The target is a DUF5085 family protein from Ruminococcus, or possibly one domain of it: MQITEHQSIHIDNLISYNTNIRYSDILKLTHYISDNIKVLDLTQKDKIIFSEKNHLPDDTVNVNILIPVNEIIPKCEEFDYRPVFHLDNAVIIRHEGNWTEIHNTETVLHEFIENNNFKTVTSSYYIVVRNGNSNSEDCIIDICIGVEAQSHR

The starting design is an 88-residue minibinder: MEEFDEENDEELEEFLEELEEQLERFYKKIKEKTKGNEELYEYYKKRYKKLKKALDEIANGNGDISISTKLSLIKFIIRLALAQIDKQ

Here is the predicted structure of the unmutated complex.
């Protein structure tokens, strides 16, 4: 119902950070990252993006977190530099509410993709519009999947 | 039941050791970069105090995140701070 199509996303100059965390900790981690890079006089220039790489035992996930920042940071052991994040043609659904219910929202997006015969070219990306409170309530997350451009007459 | 708390105590002890090691590495880098420059040393000393305060708040239970997640966050922040110093 709240799905948008044909969206283009372009974000420059990101820190790419991979870590294993408890699934329930993902939004809290993005919040703490946002707050703590300010101690280093770094400016977050855009919303944090994350993607899930692998699910592990005990509700642990391997995640990639992209942090758009105002300066180029050299690569090191724990993180990498990413010059651009780009999706040419995305379908997007906005999740508003509790983080624990994100699966329900993502199911709606996948059903929409299947029913409209879209062909996906990316996995799901999660854009943190609002982290929510300490219990991850009242969050706003855009779930984005890149799809092939379809030929039209 | 309380026997299982010893595993948590070991994890916490490793966490605190890692934090101390990372802070000492950061402090050593400051002394190297500011050798012979008192004004620059005072600038980075103030930044170190802000960083240490932020890390202490994470370590002392900012929210309900796991110890391993706290450690990951602390390592990320310290390594970012070190990368900024090296960039100069």
């Amino acid at each position: 119902m709240q799905i948008t199509e044909h969206q283009s996303i372009h974000i420059d100059n990101l820190i790419s950070y991979n870590t294993n965390i408890r699934y329930s900790d993902i939004l809290k981690l993005t919040h703490y990252i946002s707050d703590n890079i300010k101690v280093l006089d770094l400016t977050q220039k855009d919303k944090i993006i994350f993607s899930e790489k692998n699910h592990l035992p005990d509700d642990t996930v391997n995640v990639n977190i992209l942090i758009p920042v105002n300066e180029i940071i050299p690569k090191c052991e724990e993180f990498d530099y990413r010059p651009v994040f780009h999706l040419d043609n995305a379908v997007i659904i906005r999740h508003e509410g509790n983080w624990t219910e994100i699966h329900n929202t993502e199911t709606v997006l996948h059903e929409f993709i299947e029913n409209n015969n879209f062909k996906t070219v990316t996995s799901s990306y999660y854009i943190v519009v609002r982290n929510g409170n300490s219990n991850s309530e009242d969050c706003i997350i855009d779930i984005c999947i890149g799809v092939e451009a379809q030929s039209h007459r | 039941m309380e026997e299982f708390d010893e595993e948590n105590d070991e994890e916490l002890e490793e966490f605190l050791e890692e934090l101390e090691e990372q802070l000492e590495r950061f402090y050593k880098k400051i002394k190297e970069k500011t050798k012979g420059n008192e004004e620059l040393y005072e600038y980075y000393k103030k930044r170190y105090k802000k960083l240490k305060k932020a890390l202490d708040e994470i370590a002392n239970g900012n929210g309900d995140i796991s110890i391993s997640t706290k450690l990951s966050l602390i390592k990320f922040i310290i390594r970012l701070a070190l990368a900024q110093i090296d960039k100069q």

The site on the target combines strand residues (Ile15, Tyr17, Thr19 to Arg22, Ile67), a helical face running from Asp25 to Leu40, and loops bearing Asp41, Leu42 and the stretch from Glu71 to Phe79. The binder meets it mainly with its third helix and the preceding loop. Binder Leu73, Phe76 and Leu80 lie against hydrophobic side chains, with polar contacts around them.

All structures and binding outcomes here come from a structure prediction model, and none has been measured in an assay. Each variant is compared with the parent sequence, meaning the best design so far. Substitutions are always in the binder.

## Variant 1: position 83

Threonine in place of Ala83, in the third helix, is predicted to improve binding. Alanine only grazes target Ile73, Pro74 and Phe79, whereas threonine rests against Pro74, so the slightly larger side chain probably fills a gap. Binder Gln84 also gains contact with target Leu42, although binder Arg79 loses its salt bridge to target Glu77. Thr83 enters the parent sequence.

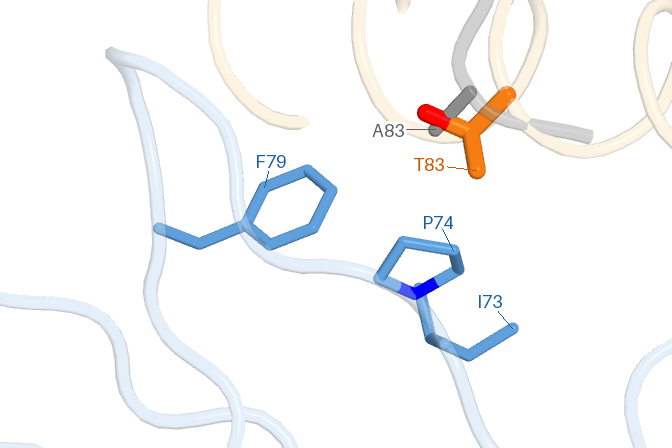
Threonine in place of Ala83 near target Ile73, Pro74 and Phe79, with the old side chain gray, the new one orange and target residues blue. Only one of the repeated predictions is pictured each time, with dashes for its possible hydrogen bonds; only those that persist from model to model count as bonds in the text.

## Variant 2: positions 79 and 81

Histidine in place of Arg79 and tyrosine in place of Ala81 are expected to hurt binding badly. Histidine keeps arginine's contact with target Glu78, and tyrosine presses on target Leu40, which alanine hardly reaches. However, binder Asp64, Leu80 and Lys87 lose contacts with target Tyr32, Ile73 and Ile72, respectively. The bulky tyrosine may unseat the third helix, but histidine could share the blame. Neither is kept.

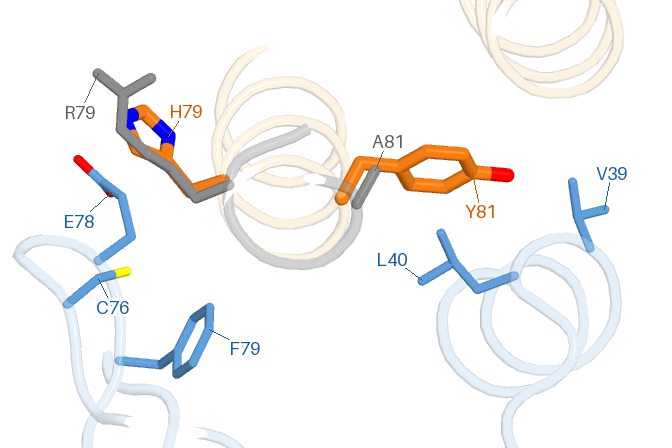
Histidine at 79 and tyrosine at 81, with target Leu40, Glu78 and Phe79.

## Variant 3: positions 75 and 79

With glutamate in place of Lys75 and leucine in place of Arg79, the variant is predicted to impair binding. Lysine only brushes target Glu78; glutamate hydrogen-bonds to target Tyr17. Leucine adds contact with target Phe79, but binder Leu80, Gln84 and Lys87 each lose a contact farther along the helix. Removing two positive charges and adding a negative one near the acidic target Glu78 may be unfavorable. The parent sequence stands.

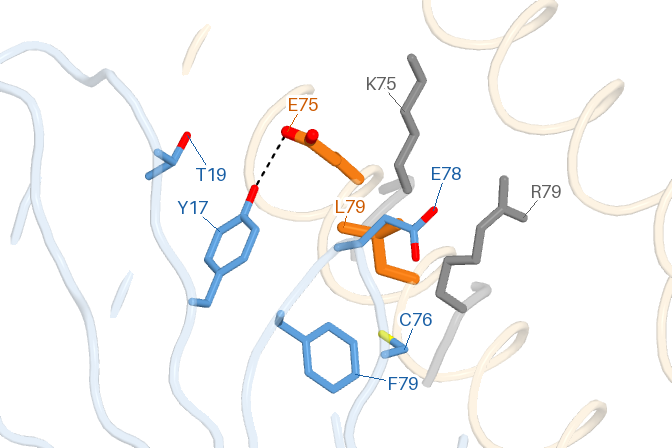
Glutamate at 75 and leucine at 79, with target Tyr17, Glu78 and Phe79.

## Variant 4: position 61

Serine in place of Gly61, in the binder's loop, leaves predicted binding about the same. Glycine scarcely meets target Tyr32, while serine hydrogen-bonds to it. Such a bond may gain little because it replaces bonds to water. Gly61 stays.

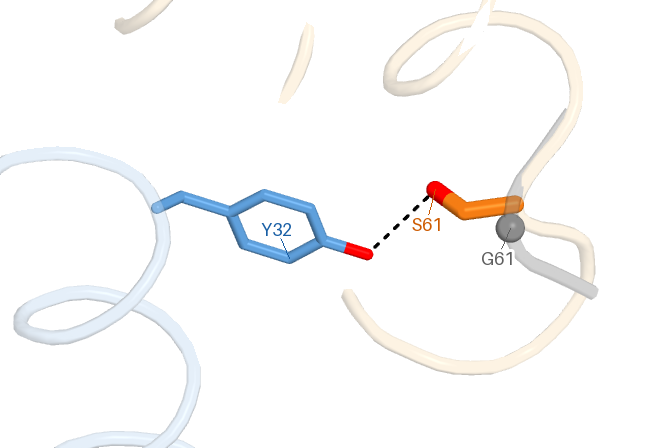
Serine at 61 beside target Tyr32.

## Variant 5: positions 65 and 79

Leucine in place of Ile65, together with alanine in place of Arg79, is expected to help binding. In the loop, leucine keeps isoleucine's contacts with target Asp25 and Tyr32 and also reaches Lys28. Alanine touches target Phe79 as well as Glu78, perhaps because a small side chain lets the helix sit closer.

Binder Arg25 gains a salt bridge to target Glu78, and binder Ser66 and Ser72 settle against target Arg22 and Thr19, while binder Asp64, Leu80 and Thr83 each lose a contact. Neither substitution can be credited alone, and both join the parent sequence.

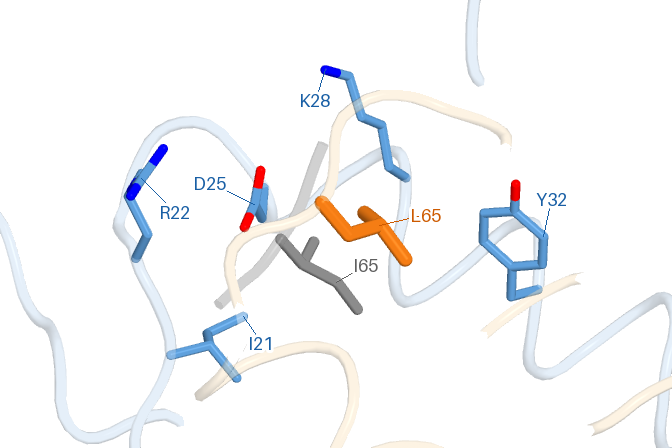
Leucine at 65, with target Asp25, Lys28 and Tyr32.

## Variant 6: positions 25 and 64

Glutamine in place of Arg25 and tryptophan in place of Asp64 are predicted to impair binding. Neutral glutamine, in the first helix, gives up the salt bridge to target Glu78. Aspartate only skims target Asp25 and Lys28, whereas tryptophan spreads over both, plus Ile21 and Leu29. Binder Leu65 loses its contacts with target Asp25, Lys28 and Tyr32, which suggests that the large ring displaces its neighbor. Both substitutions are dropped.

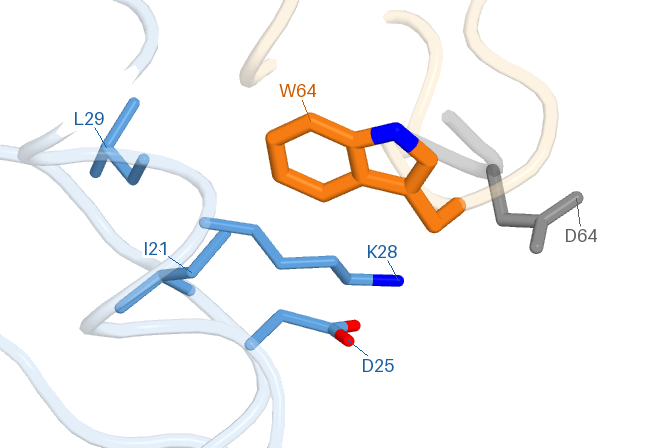
Tryptophan at 64, with the old binder laid onto the new pose, near target Ile21, Asp25, Lys28 and Leu29.

## Variant 7: positions 68 and 69

Valine in place of Ser68, paired with isoleucine in place of Thr69, is expected to hurt binding. Early in the third helix, Ser68 lightly touches target Asn20 to Arg22, and valine finds no lasting contact. Thr69 lies against target Ile21, Asp25 and Leu29 and hydrogen-bonds to Asp25; isoleucine, lacking a hydroxyl, retains only Ile21. The binder's Arg25 salt bridge and Ser66 contacts also disappear. This partly polar patch may be poorly suited to two hydrophobic replacements, and the parent sequence is unchanged.

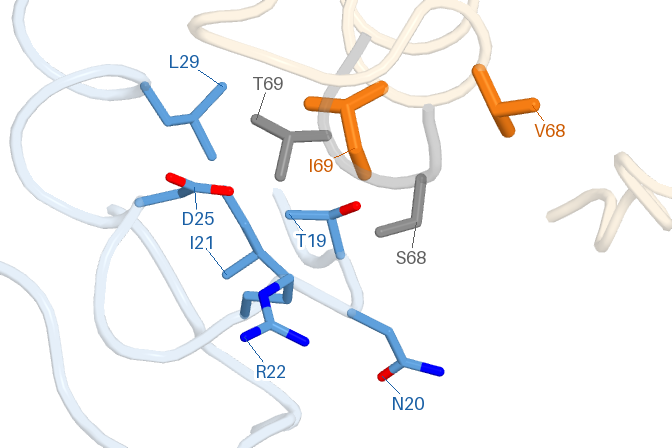
Valine at 68 and isoleucine at 69, with target Asn20, Ile21, Arg22, Asp25 and Leu29.

## Variant 8: position 50

Alanine in place of Lys50, in the second helix, is predicted to impair binding. Lysine makes only glancing contact with target Val39, and alanine makes no steady contact. So small a difference does not explain the result, though attraction between lysine and the acidic target Asp41 might contribute. Lys50 stays.

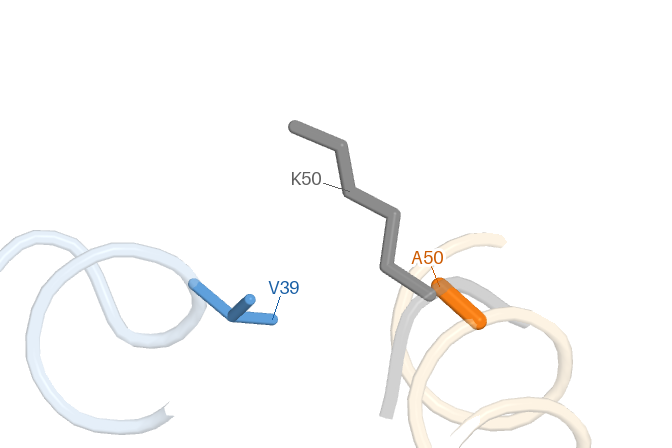
Alanine at 50 near target Val39.

## Variant 9: position 72

Arginine in place of Ser72 is expected neither to help nor to hurt binding appreciably. Both residues hydrogen-bond to target Thr19 and, through their backbone, to target Tyr17. Arginine gives up serine's other bond to Tyr17 and its packing against Thr19, but reaches the backbone of target Asn20. Gains along the binder's second helix seem to offset losses at its Arg25, Leu65 and Ser66. Serine remains.

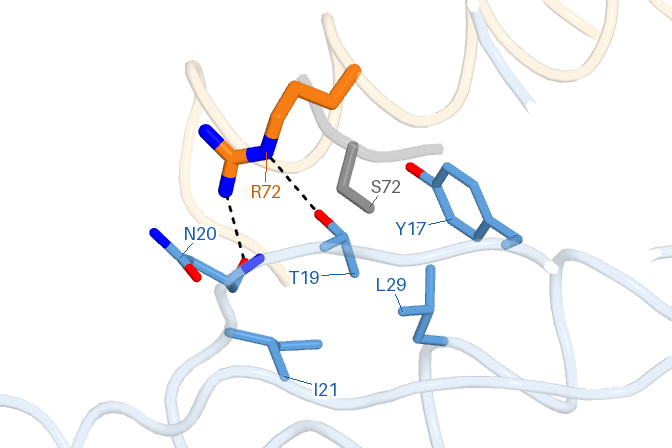
Arginine at 72, with target Tyr17, Thr19 and Asn20.

## Variant 10: positions 79 and 81

Proline in place of Ala79 and valine in place of Ala81 are predicted to impair binding severely. Proline keeps contact with target Glu78 but loses Phe79, while valine touches target Leu40 as alanine now does. Binder Ile58, Leu65 and Ser66 also lose contacts. Proline cannot donate a backbone hydrogen bond and valine is a poor helix former, so either could distort the third helix. Both alanines stay.

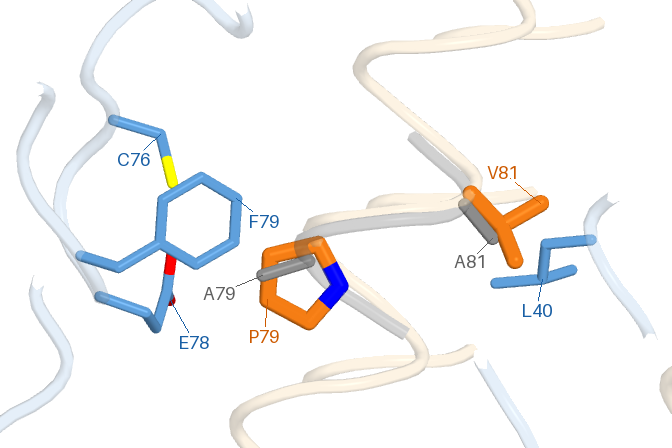
Proline at 79 and valine at 81, with target Leu40, Glu78 and Phe79.

## Variant 11: positions 25 and 64

The pairing of glutamate in place of Arg25 with asparagine in place of Asp64 is expected to hurt binding. Glutamate loses the salt bridge to target Glu78 and may repel it. Asparagine, like aspartate, only skims target Asp25 and Lys28, while binder Ser66 loses its hold on target Arg22 and Asp25. As in variant 6, the two positions change together, so their effects cannot be separated. Neither is carried forward.

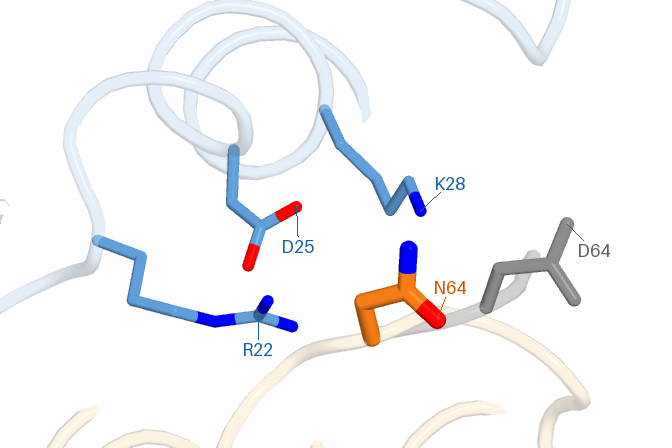
Asparagine at 64, with target Arg22, Asp25 and Lys28.

## Variant 12: positions 69 and 87

Serine in place of Thr69 and methionine in place of Lys87 are predicted to improve binding. Serine gives up threonine's contacts with target Ile21, Asp25 and Leu29 and hydrogen-bonds to the backbone of target Asn20. At the far end of the helix, methionine trades lysine's salt bridge to target Glu71 for packing against Ile73 and Pro74. Covering this hydrophobic patch may be worth more than the ion pair.

Binder Lys50 now forms a salt bridge to target Asp41 and, with binder Ala54, rests on target Val39, although binder Leu65 and Ser66 lose contacts. Credit belongs to the pair, and both enter the parent sequence.

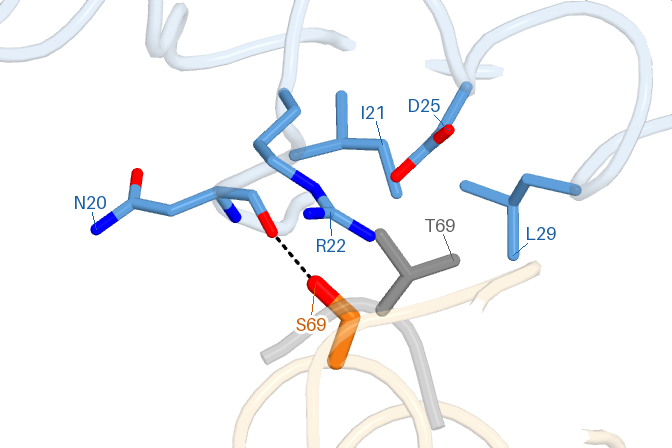
Serine at 69, with target Asn20, Ile21, Asp25 and Leu29.

## Variant 13: positions 64 and 83

Glutamate in place of Asp64, alongside phenylalanine in place of Thr83, is expected to hurt binding. In the current parent sequence, Asp64 lies against target Tyr32 and hydrogen-bonds to it; the longer glutamate only grazes that region. Phenylalanine touches target Ile73 and Pro74 as threonine does, but binder Met87 loses both, possibly crowded out by the ring. Neither substitution is kept.

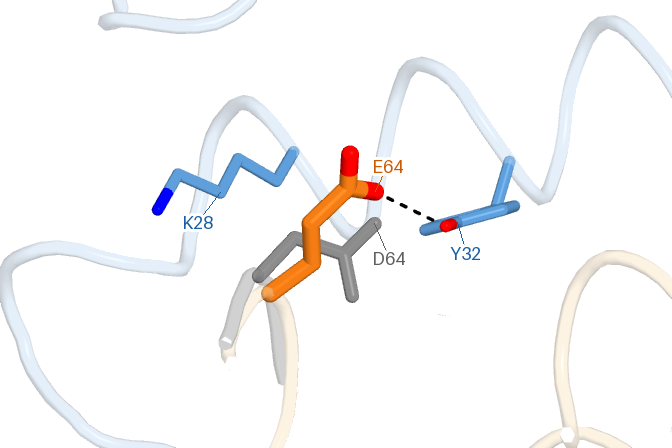
Glutamate at 64, with target Lys28 and Tyr32.

## Variant 14: position 34

Predicted binding hardly moves with valine in place of Thr34. This first-helix position has no lasting target contact with either residue, and the two are similar in shape. Thr34 stays.

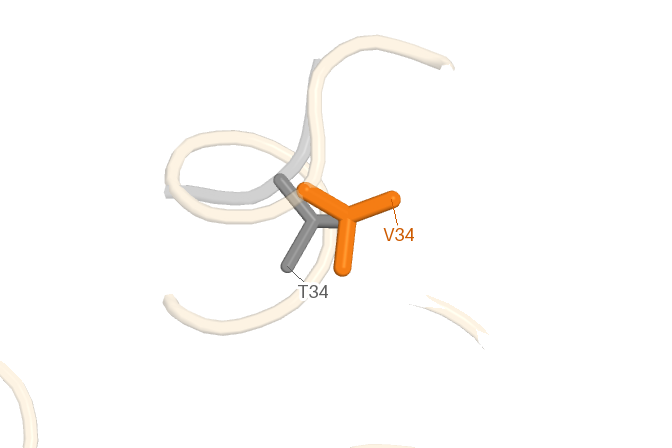
Valine at 34, with no target residue close enough to draw.

## Variant 15: position 1

Asparagine in place of Met1 is predicted to make little difference to binding. Neither residue engages the target steadily from the start of the chain, which probably explains the indifference. Met1 stays.

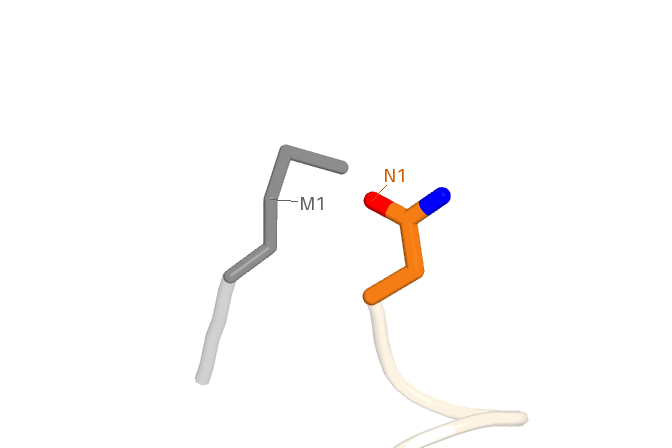
Asparagine at 1, with the old binder laid onto the new pose and no target residue close enough to draw.

## What this target wants

The best design is variant 12: MEEFDEENDEELEEFLEELEEQLERFYKKIKEKTKGNEELYEYYKKRYKKLKKALDEIANGNGDLSISSKLSLIKFIIALALTQIDMQ

It carries Leu65, Ser69, Ala79, Thr83 and Met87. It is predicted to bind far better than the starting design, and its interface is modelled with confidence.

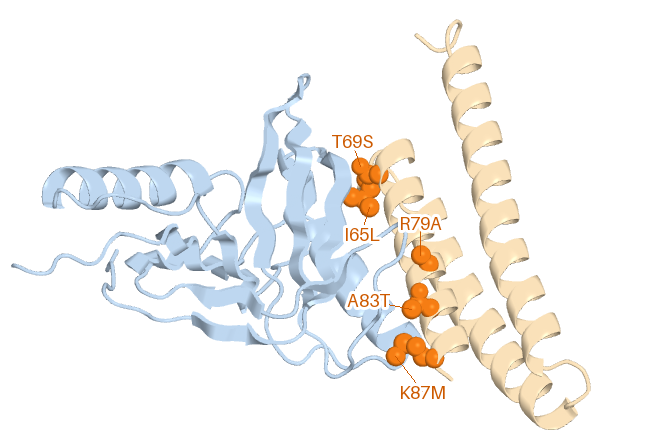
The final complex, with the target pale blue, the binder pale orange and side chains that differ from the start as orange spheres.

The predictions favor a third helix with a hydrophobic center. Binder Leu73 meets target Leu29 and Tyr32, binder Phe76 meets target Ile15, Tyr17, Ile67 and Phe79, and binder Leu80 meets target Ile15, Leu40 and Phe79. These positions are never varied, so their importance is inferred from contacts. Small residues at binder 79 and 81, followed by threonine at 83 and methionine at 87 over target Ile73 and Pro74, appear to suit the rest of the helix.

At the edges, the favored design has small hydroxyl-bearing residues at binder 69 and 72 for the target strand from Tyr17 to Asn20, and binder Gln84 bonding to the backbone of target Leu40. Binder Asp64 and Leu65 engage target Tyr32, and binder Lys50 supplies a positive charge beside target Asp41.

Removing Lys50 is disfavored on its own. The other cautions come from paired substitutions: avoid proline at 79, larger residues at 81, an aromatic ring at 83, glutamate at 75, hydrophobic replacements at 68 and 69, and changes to binder Arg25 and Asp64. An added contact is not enough to improve predicted binding, particularly when neighboring residues lose theirs.